# A nanobody against a Pseudomonas Rap1a domain protein

Our target was a Rap1a immunity protein domain-containing protein from Pseudomonas: MDGVYMGYISGVSDFSNGILYCAPPGVTNGQNVAVVTKFLKANPEKWTEQAASLIVQALTKAYPACKTK

We began with this nanobody: QVQLVESGGGLVQAGGSLRLSCAVSGRDPNAIFLGWFRQAPGKEREFVATIEYDGGFTLYADSVKGRFTISRDTAKNMVFLQMNSLKIEDTALYYCAVMRNSYDPSRGKYLFPAYWGQGTQVTVSS

Co-folded model of the target and the binder:
Amino acid sequence: MDGVYMGYISGVSDFSNGILYCAPPGVTNGQNVAVVTKFLKANPEKWTEQAASLIVQALTKAYPACKTK
Amino acid sequence: QVQLVESGGGLVQAGGSLRLSCAVSGRDPNAIFLGWFRQAPGKEREFVATIEYDGGFTLYADSVKGRFTISRDTAKNMVFLQMNSLKIEDTALYYCAVMRNSYDPSRGKYLFPAYWGQGTQVTVSS
Repeated sequence: MDGVYMGYISGVSDFSNGILYCAPPGVTNGQNVAVVTKFLKANPEKWTEQAASLIVQALTKAYPACKTK
Repeated sequence: QVQLVESGGGLVQAGGSLRLSCAVSGRDPNAIFLGWFRQAPGKEREFVATIEYDGGFTLYADSVKGRFTISRDTAKNMVFLQMNSLKIEDTALYYCAVMRNSYDPSRGKYLFPAYWGQGTQVTVSS
């Protein structure tokens, strides 16, 4: 796996996790890469969209919204 | 540089509606999302809604889904938050924000809120 690809996804998820969605405890960077890769493969019509937006879309689809208290 | 000015806050009865506006000036080629955050007294700032700068992707916090609508007027460079069916718990200072798709070595992040407005107060009473 290209380290730039993994590093970019990790950088986007470090902000977005806990804000835009809440990944369960124990989710790894490798799991996030797998989630994003699966989303991209399933949605080739979206490949012209901005990468950070696609990453957020993939992760918000995979993980629950953050609970408000 | 991007500057953000919110307006439209005020006092409203529960069940009522308000529309917040955010005037966006300046440019940042790395800006990707515009959004609304809010901060109630004694709480941390929380995400409310975001809209993609160049597209139609929107995302809402579960607590506001179905009641709030984010939209944009790209010609006027404005973003809006239509808030319907307001609840007492929606009382907060509402901030407009722009998130950048850019590496920040001090944060170790590629996506982060880089620009904030001063906020507009929304107060919901019974």

The target's site combined helical residues, including Y8, G11, V12, F15, A52, S53 and V56, with loop residues such as I19, L20, E49 and Q50. Numbering runs sequentially along each chain, without an antibody scheme. Every structure and binding effect here was computed, and none was measured.

A script chose the edits, and each candidate faced the incumbent, the best design so far. The starting nanobody had no reliable pose on the target.

## 1. L111R+P113I

Binding-wise, this variant was predicted to be improved, and it became the incumbent. A pose emerged in which CDR3's I113 brushed the target's F15, while R111 found no lasting partner. Replacing proline may have freed the backbone, though the edits were not separated.

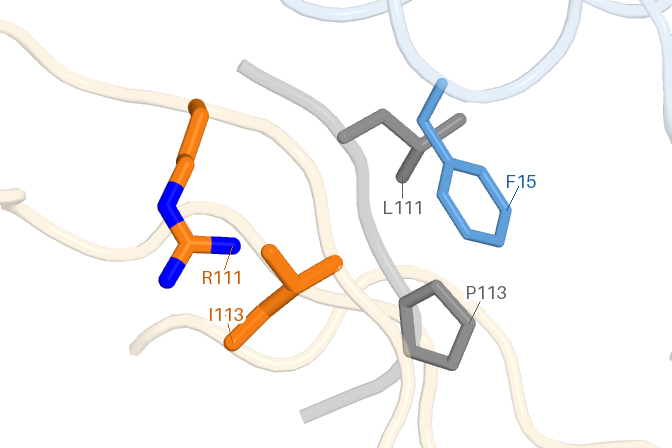
L111R+P113I beside the target's F15, with the old binder overlaid on the new pose, old side chains gray, new ones orange and target residues blue. Each close-up shows one of several predicted models, with close polar atoms joined by dashes; the text goes by what most predictions agree on, which may be fewer bonds.

## 2. F57I+A114V

For this variant, the predicted strength of binding shrank sharply. CDR2's F57 had rested on the target's V56 and Q57, and CDR3's A114 on its F15. Both were replaced by beta-branched side chains that may have fitted poorly, and no reliable pose remained.

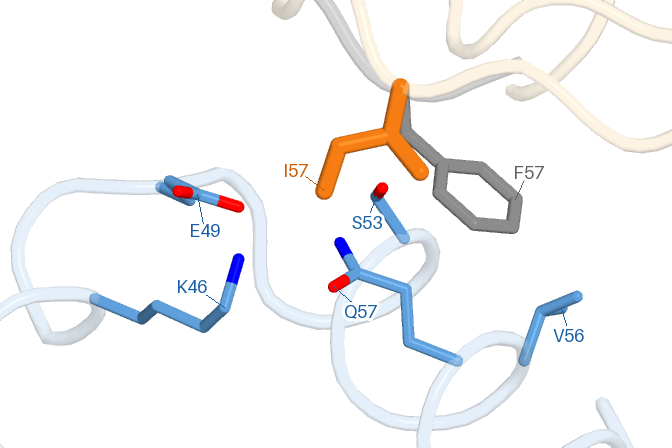
F57I overlaid on the earlier pose, near the target's S53, V56 and Q57.

## 3. D54N+F112Y

As a variant of the incumbent, this was a much weaker predicted binder, with no dependable pose. CDR2's D54 had hydrogen-bonded to the target's Q50, and CDR3's F112 had lain against its F15. Either the lost charge or the added hydroxyl could have been responsible.

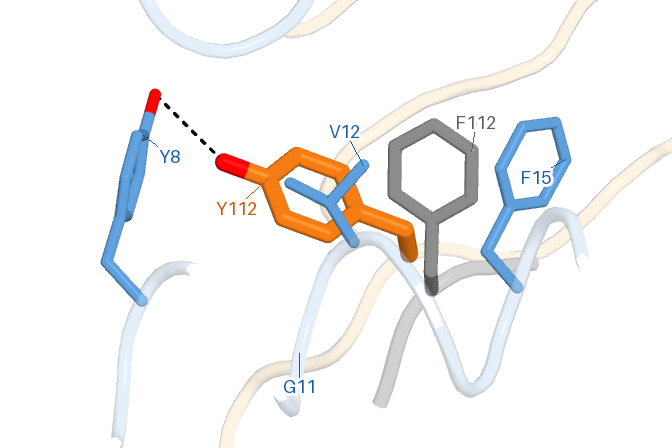
F112Y with the target's Y8, G11, V12 and F15.

## 4. F112K+I113P

Binding-wise, the prediction was impaired. Both CDR3 residues had touched the target's F15, and without them the pose became uncertain. Proline's return at 113 was a plausible cause, but the lysine came with it.

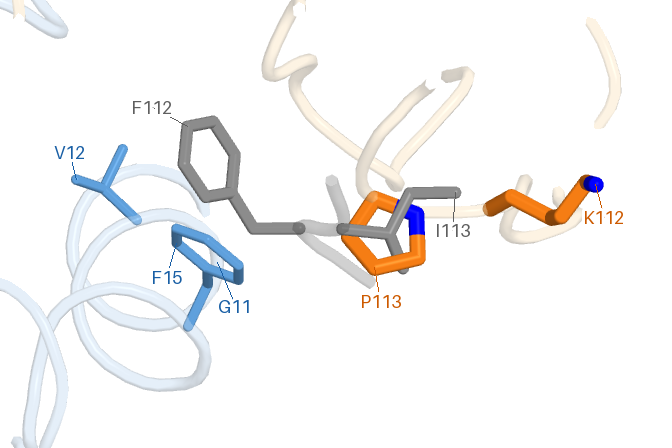
F112K+I113P overlaid on the earlier pose, by the target's G11, V12 and F15.

## 5. I32V+N101D+R111L

Here the predicted strength of binding grew greatly, and all three edits were kept. Unlike the arginine, the restored L111 nestled against the target's V12 and F15 and made a backbone-to-backbone hydrogen bond with its G11. CDR3's position 101 went from grazing the target's Y8 to packing and hydrogen-bonding there, as suits a carboxylate beside a tyrosine. CDR1's smaller V32 kept the target's A52 and added its S53.

Elsewhere, the binder's A31, D62 and R107 engaged the target's Q50, A65 and D14, respectively, while its F112 and A114 eased off the target's F15. The credit belonged to the set.

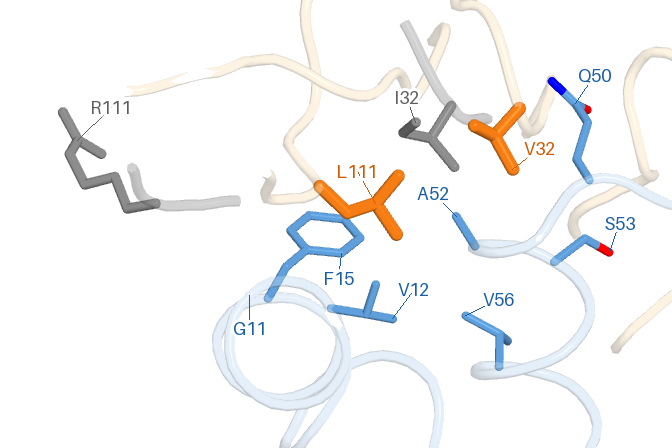
I32V and R111L among the target's G11, V12, F15, A52 and S53.

## 6. F33L+I113T

Against the incumbent, this was a far weaker binder in the prediction. CDR1's F33 had spanned the target's S53 and V56, but leucine reached only V56. Threonine at 113 merely skimmed the target's F15, where isoleucine had packed. Other contacts came and went, but the smaller side chains probably left both patches less well covered.

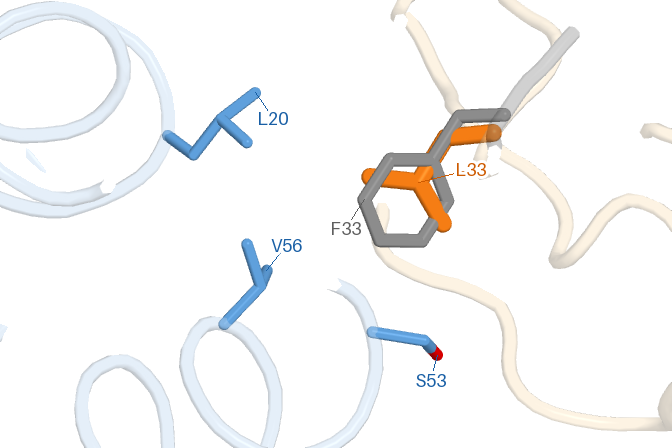
F33L with the target's L20, S53 and V56.

## 7. V32S+Y110L

Binding-wise, this variant was computed to be badly impaired, and its pose was unresolved. The binder's V32 had sat on the target's A52 and S53, and CDR3's Y110 on its G11. Serine offered less nonpolar surface, and branched leucine may have suited the flat glycine patch poorly.

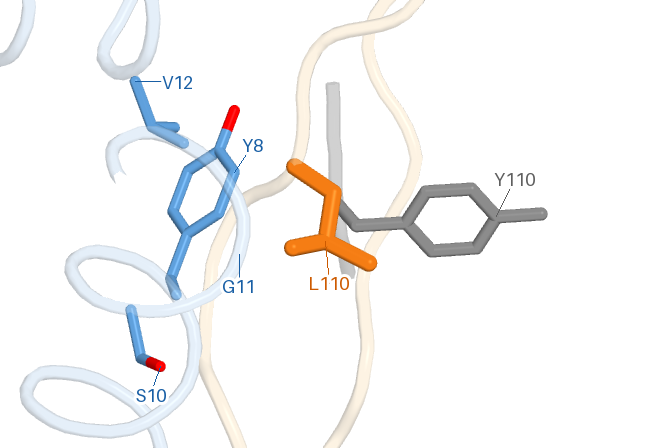
Y110L overlaid on the earlier pose, near the target's Y8, G11 and V12.

## 8. L111V+F112Y

For this pair, the modelled strength of binding fell steeply. Yet V111 kept leucine's partners, the target's G11, V12 and F15, and position 112 still grazed that F15. The losses lay elsewhere, at the target's S53, A65 and D14, so the local contacts did not explain the drop.

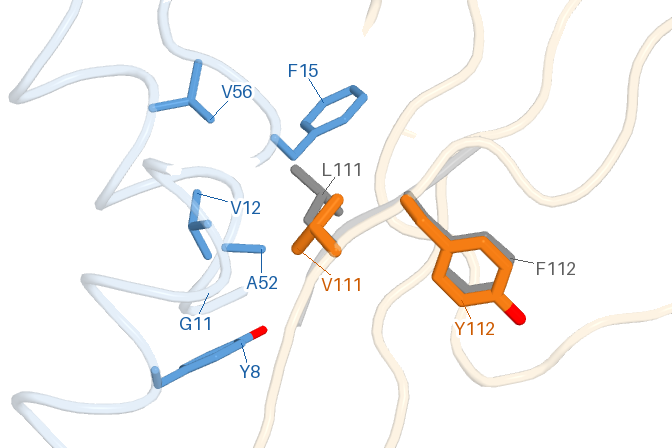
L111V+F112Y with the target's G11, V12 and F15.

## 9. Y53R+K109R

This candidate was a stronger predicted binder than the incumbent and replaced it. CDR2's position 53 still brushed the target's Q50, and CDR3's position 109 still leaned on its Y8. The binder's R107 even lost its salt bridge to the target's D14. The contacts offered no clear reason for the gain.

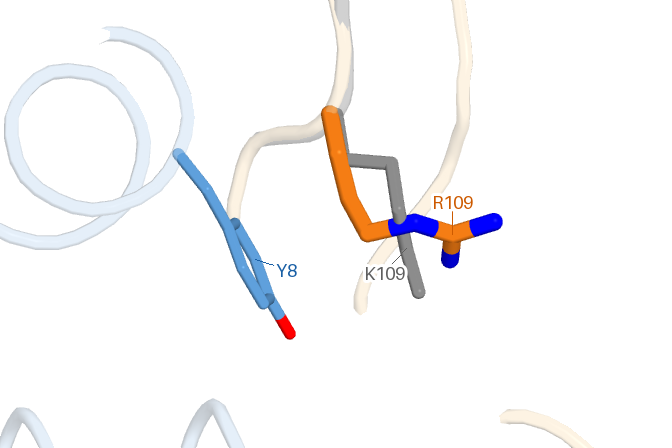
K109R beside the target's Y8.

## 10. F33L+D101L+R109M

Binding-wise, the prediction was severely impaired, leaving no trustworthy pose. The binder's D101 had hydrogen-bonded to the target's Y8, with R109 packed on the same ring, and nonpolar replacements could not supply such a side-chain bond. F33L also removed the ring covering the target's S53 and V56, so the blame could not be divided.

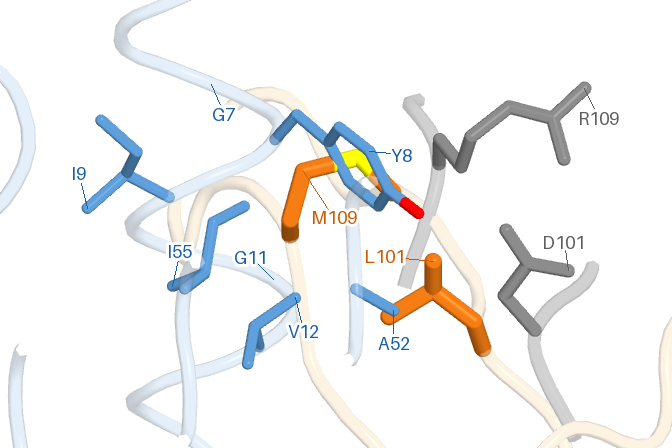
R109M and D101L overlaid on the earlier pose, around the target's G7, Y8 and V12.

## 11. E52K+L111Y

For this variant, the expected strength of binding shrank drastically, and no pose held. CDR2's E52 had hydrogen-bonded to the target's S53 but lay near its similarly charged E49, so lysine looked chemically reasonable. Lysine's length may have been a problem, or tyrosine may have crowded L111's place against the target's V12 and F15.

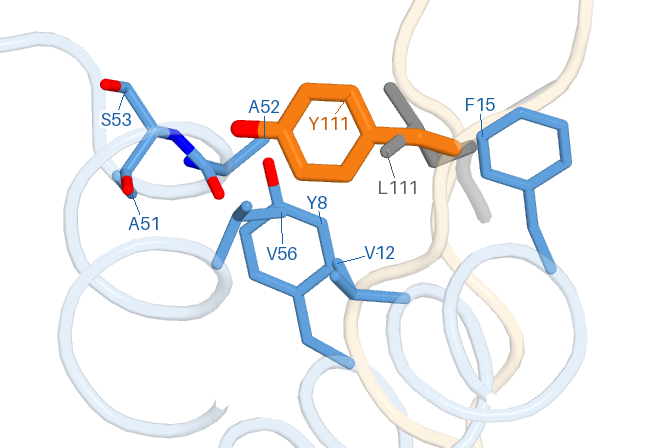
L111Y overlaid on the earlier pose, among the target's V12, F15, A52 and V56.

## 12. A31I+F112K

As a variant of the incumbent, this was predicted to bind more strongly, and it took over. CDR1's position 31 traded a backbone hydrogen bond to the target's Q50 for a light touch, while K112, like the phenylalanine, only grazed the target's F15. The binder's R109 gained a hydrogen bond to the target's Y8, suggesting an indirect benefit. F112K's acceptance here also pointed toward proline as the trouble in candidate 4.

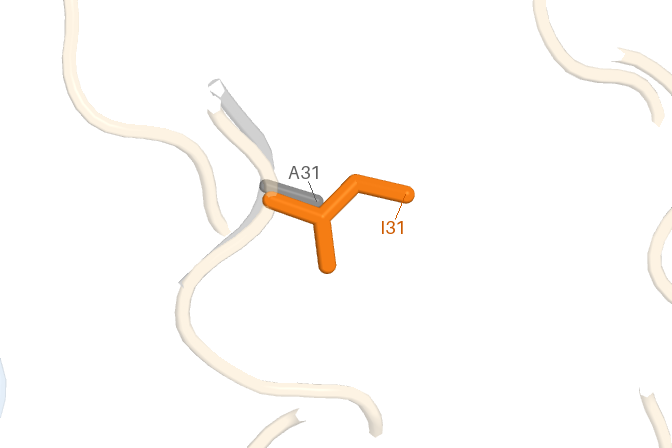
A31I, with no target residue close enough to be drawn.

## 13. E52S+G56S

Binding-wise, this variant was modelled as improved, and both CDR2 edits were carried forward. Serine at 52 gave up glutamate's hydrogen bond and packing with the target's S53, but removed a negative charge near its E49, which the binder's new S56 lightly touched. Relieved repulsion was a plausible explanation. The binder's R53 also settled onto the target's Q50, and framework E44 formed a salt bridge with its K69.

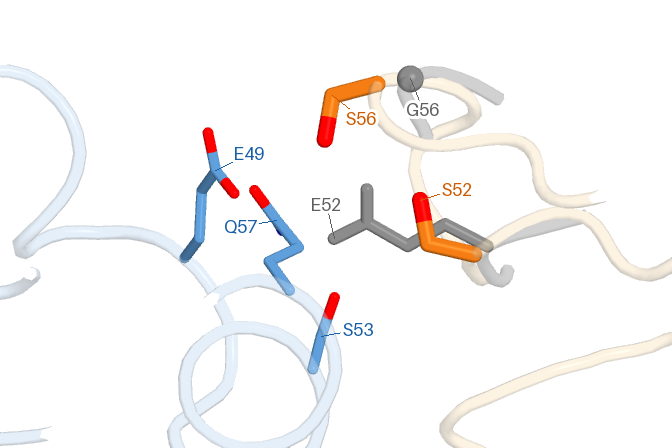
E52S+G56S near the target's E49, S53 and Q57.

## 14. Y110L+I113S

Here the computed strength of binding dropped heavily, and the pose became unreliable. The binder's Y110 had covered the target's G11, and I113 its F15. Serine probably offered that ring too little nonpolar surface, although Y110L had also accompanied an earlier loss.

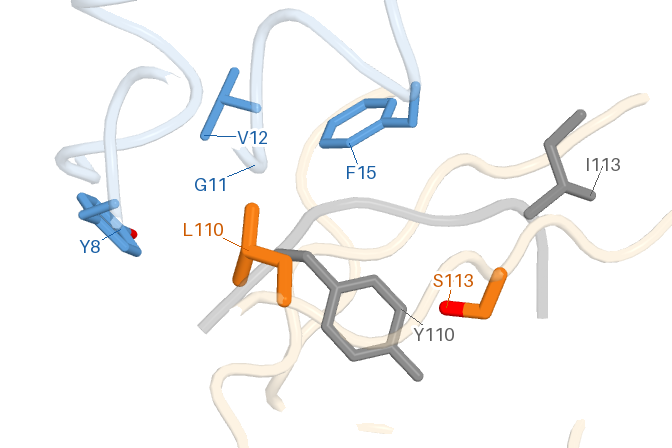
Y110L+I113S with the target's Y8, G11, V12 and F15.

## 15. M99I+Y110N

This candidate was about as effective a predicted binder as the incumbent, which stayed. CDR3's I99 packed against the target's F15 as methionine had, and N110 took tyrosine's place on its G11, so a ring at 110 seemed dispensable here. The binder's L111 gained the target's A52 but lost its backbone bond, and the salt bridge to the target's K69 disappeared.

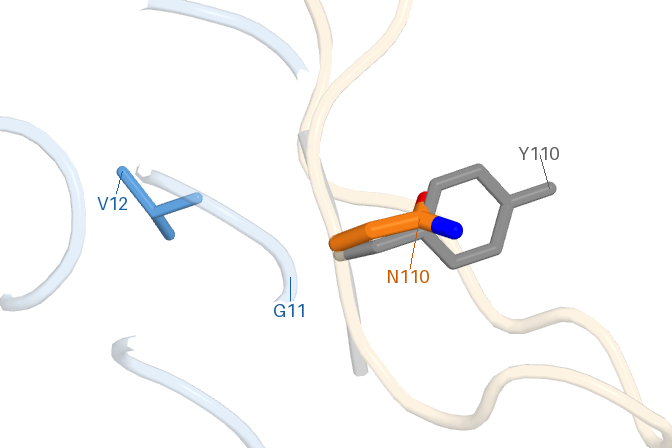
Y110N beside the target's G11 and V12.

## 16. S52H+R53F

Binding-wise, this variant was predicted to be heavily impaired. The binder's H52 hydrogen-bonded to the target's Q50 and pressed on its S53, but F53 lost arginine's contact with Q50, and the bridge to the target's K69 went too. The new bond did not rescue the pair, perhaps because two rings fitted this polar edge poorly.

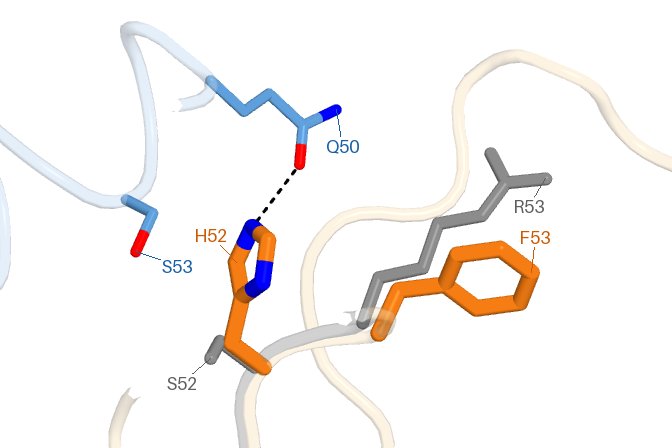
S52H+R53F with the target's Q50 and S53.

## 17. L59G+Y110E

For this variant, the predicted strength of binding shrank a great deal. CDR2's L59 had packed on the target's L20 and T60, and glycine lost both, although the binder's F57 picked up T60. E110 still met the target's G11. L111's backbone bond and the bridge to the target's K69 vanished, but candidate 15 had tolerated that, making the missing leucine or the added charge likelier causes.

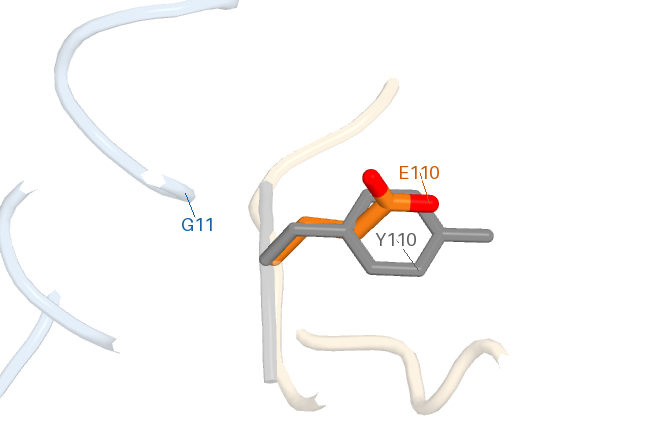
Y110E beside the target's G11.

## What the predictions favored

The best design was candidate 13, with a confident modelled interface and far better predicted binding than the start: QVQLVESGGGLVQAGGSLRLSCAVSGRDPNIVFLGWFRQAPGKEREFVATISRDGSFTLYADSVKGRFTISRDTAKNMVFLQMNSLKIEDTALYYCAVMRDSYDPSRGRYLKIAYWGQGTQVTVSS

It carried A31I, I32V, E52S, Y53R, G56S, N101D, K109R, F112K and P113I, with leucine restored at 111.

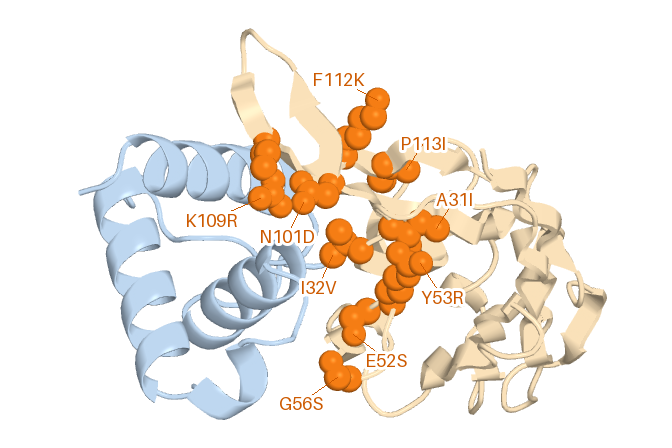
The final complex, with the target pale blue, the binder pale orange and side chains that differ from the start as orange spheres.

The predictions favored nonpolar cover for the target's V12 and F15, with binder L111 on both and M99 and I113 on F15. They favored polar partners for the target's Y8, where binder D101 and R109 each packed and hydrogen-bonded. Over the target's G11, tyrosine or asparagine served at binder position 110.

Along the target's A52 to T60 stretch, they favored the binder's hydrophobic V32, F33, F57 and L59, while framework F37 and F47 covered the neighboring I19 and L20 patch. Near the target's E49 and Q50, they favored a small neutral residue at binder position 52 and arginine at 53, with I31's backbone bonding to Q50 in the final model. The binder's D54 remained despite lying near that E49.

They disfavored candidates that shrank the binder's hydrophobic anchors, put proline or small polar residues at 113, made 101 and 109 nonpolar, or introduced Y111, Y112, L110 or E110. Because edits always came in groups, each of these preferences remained an inference.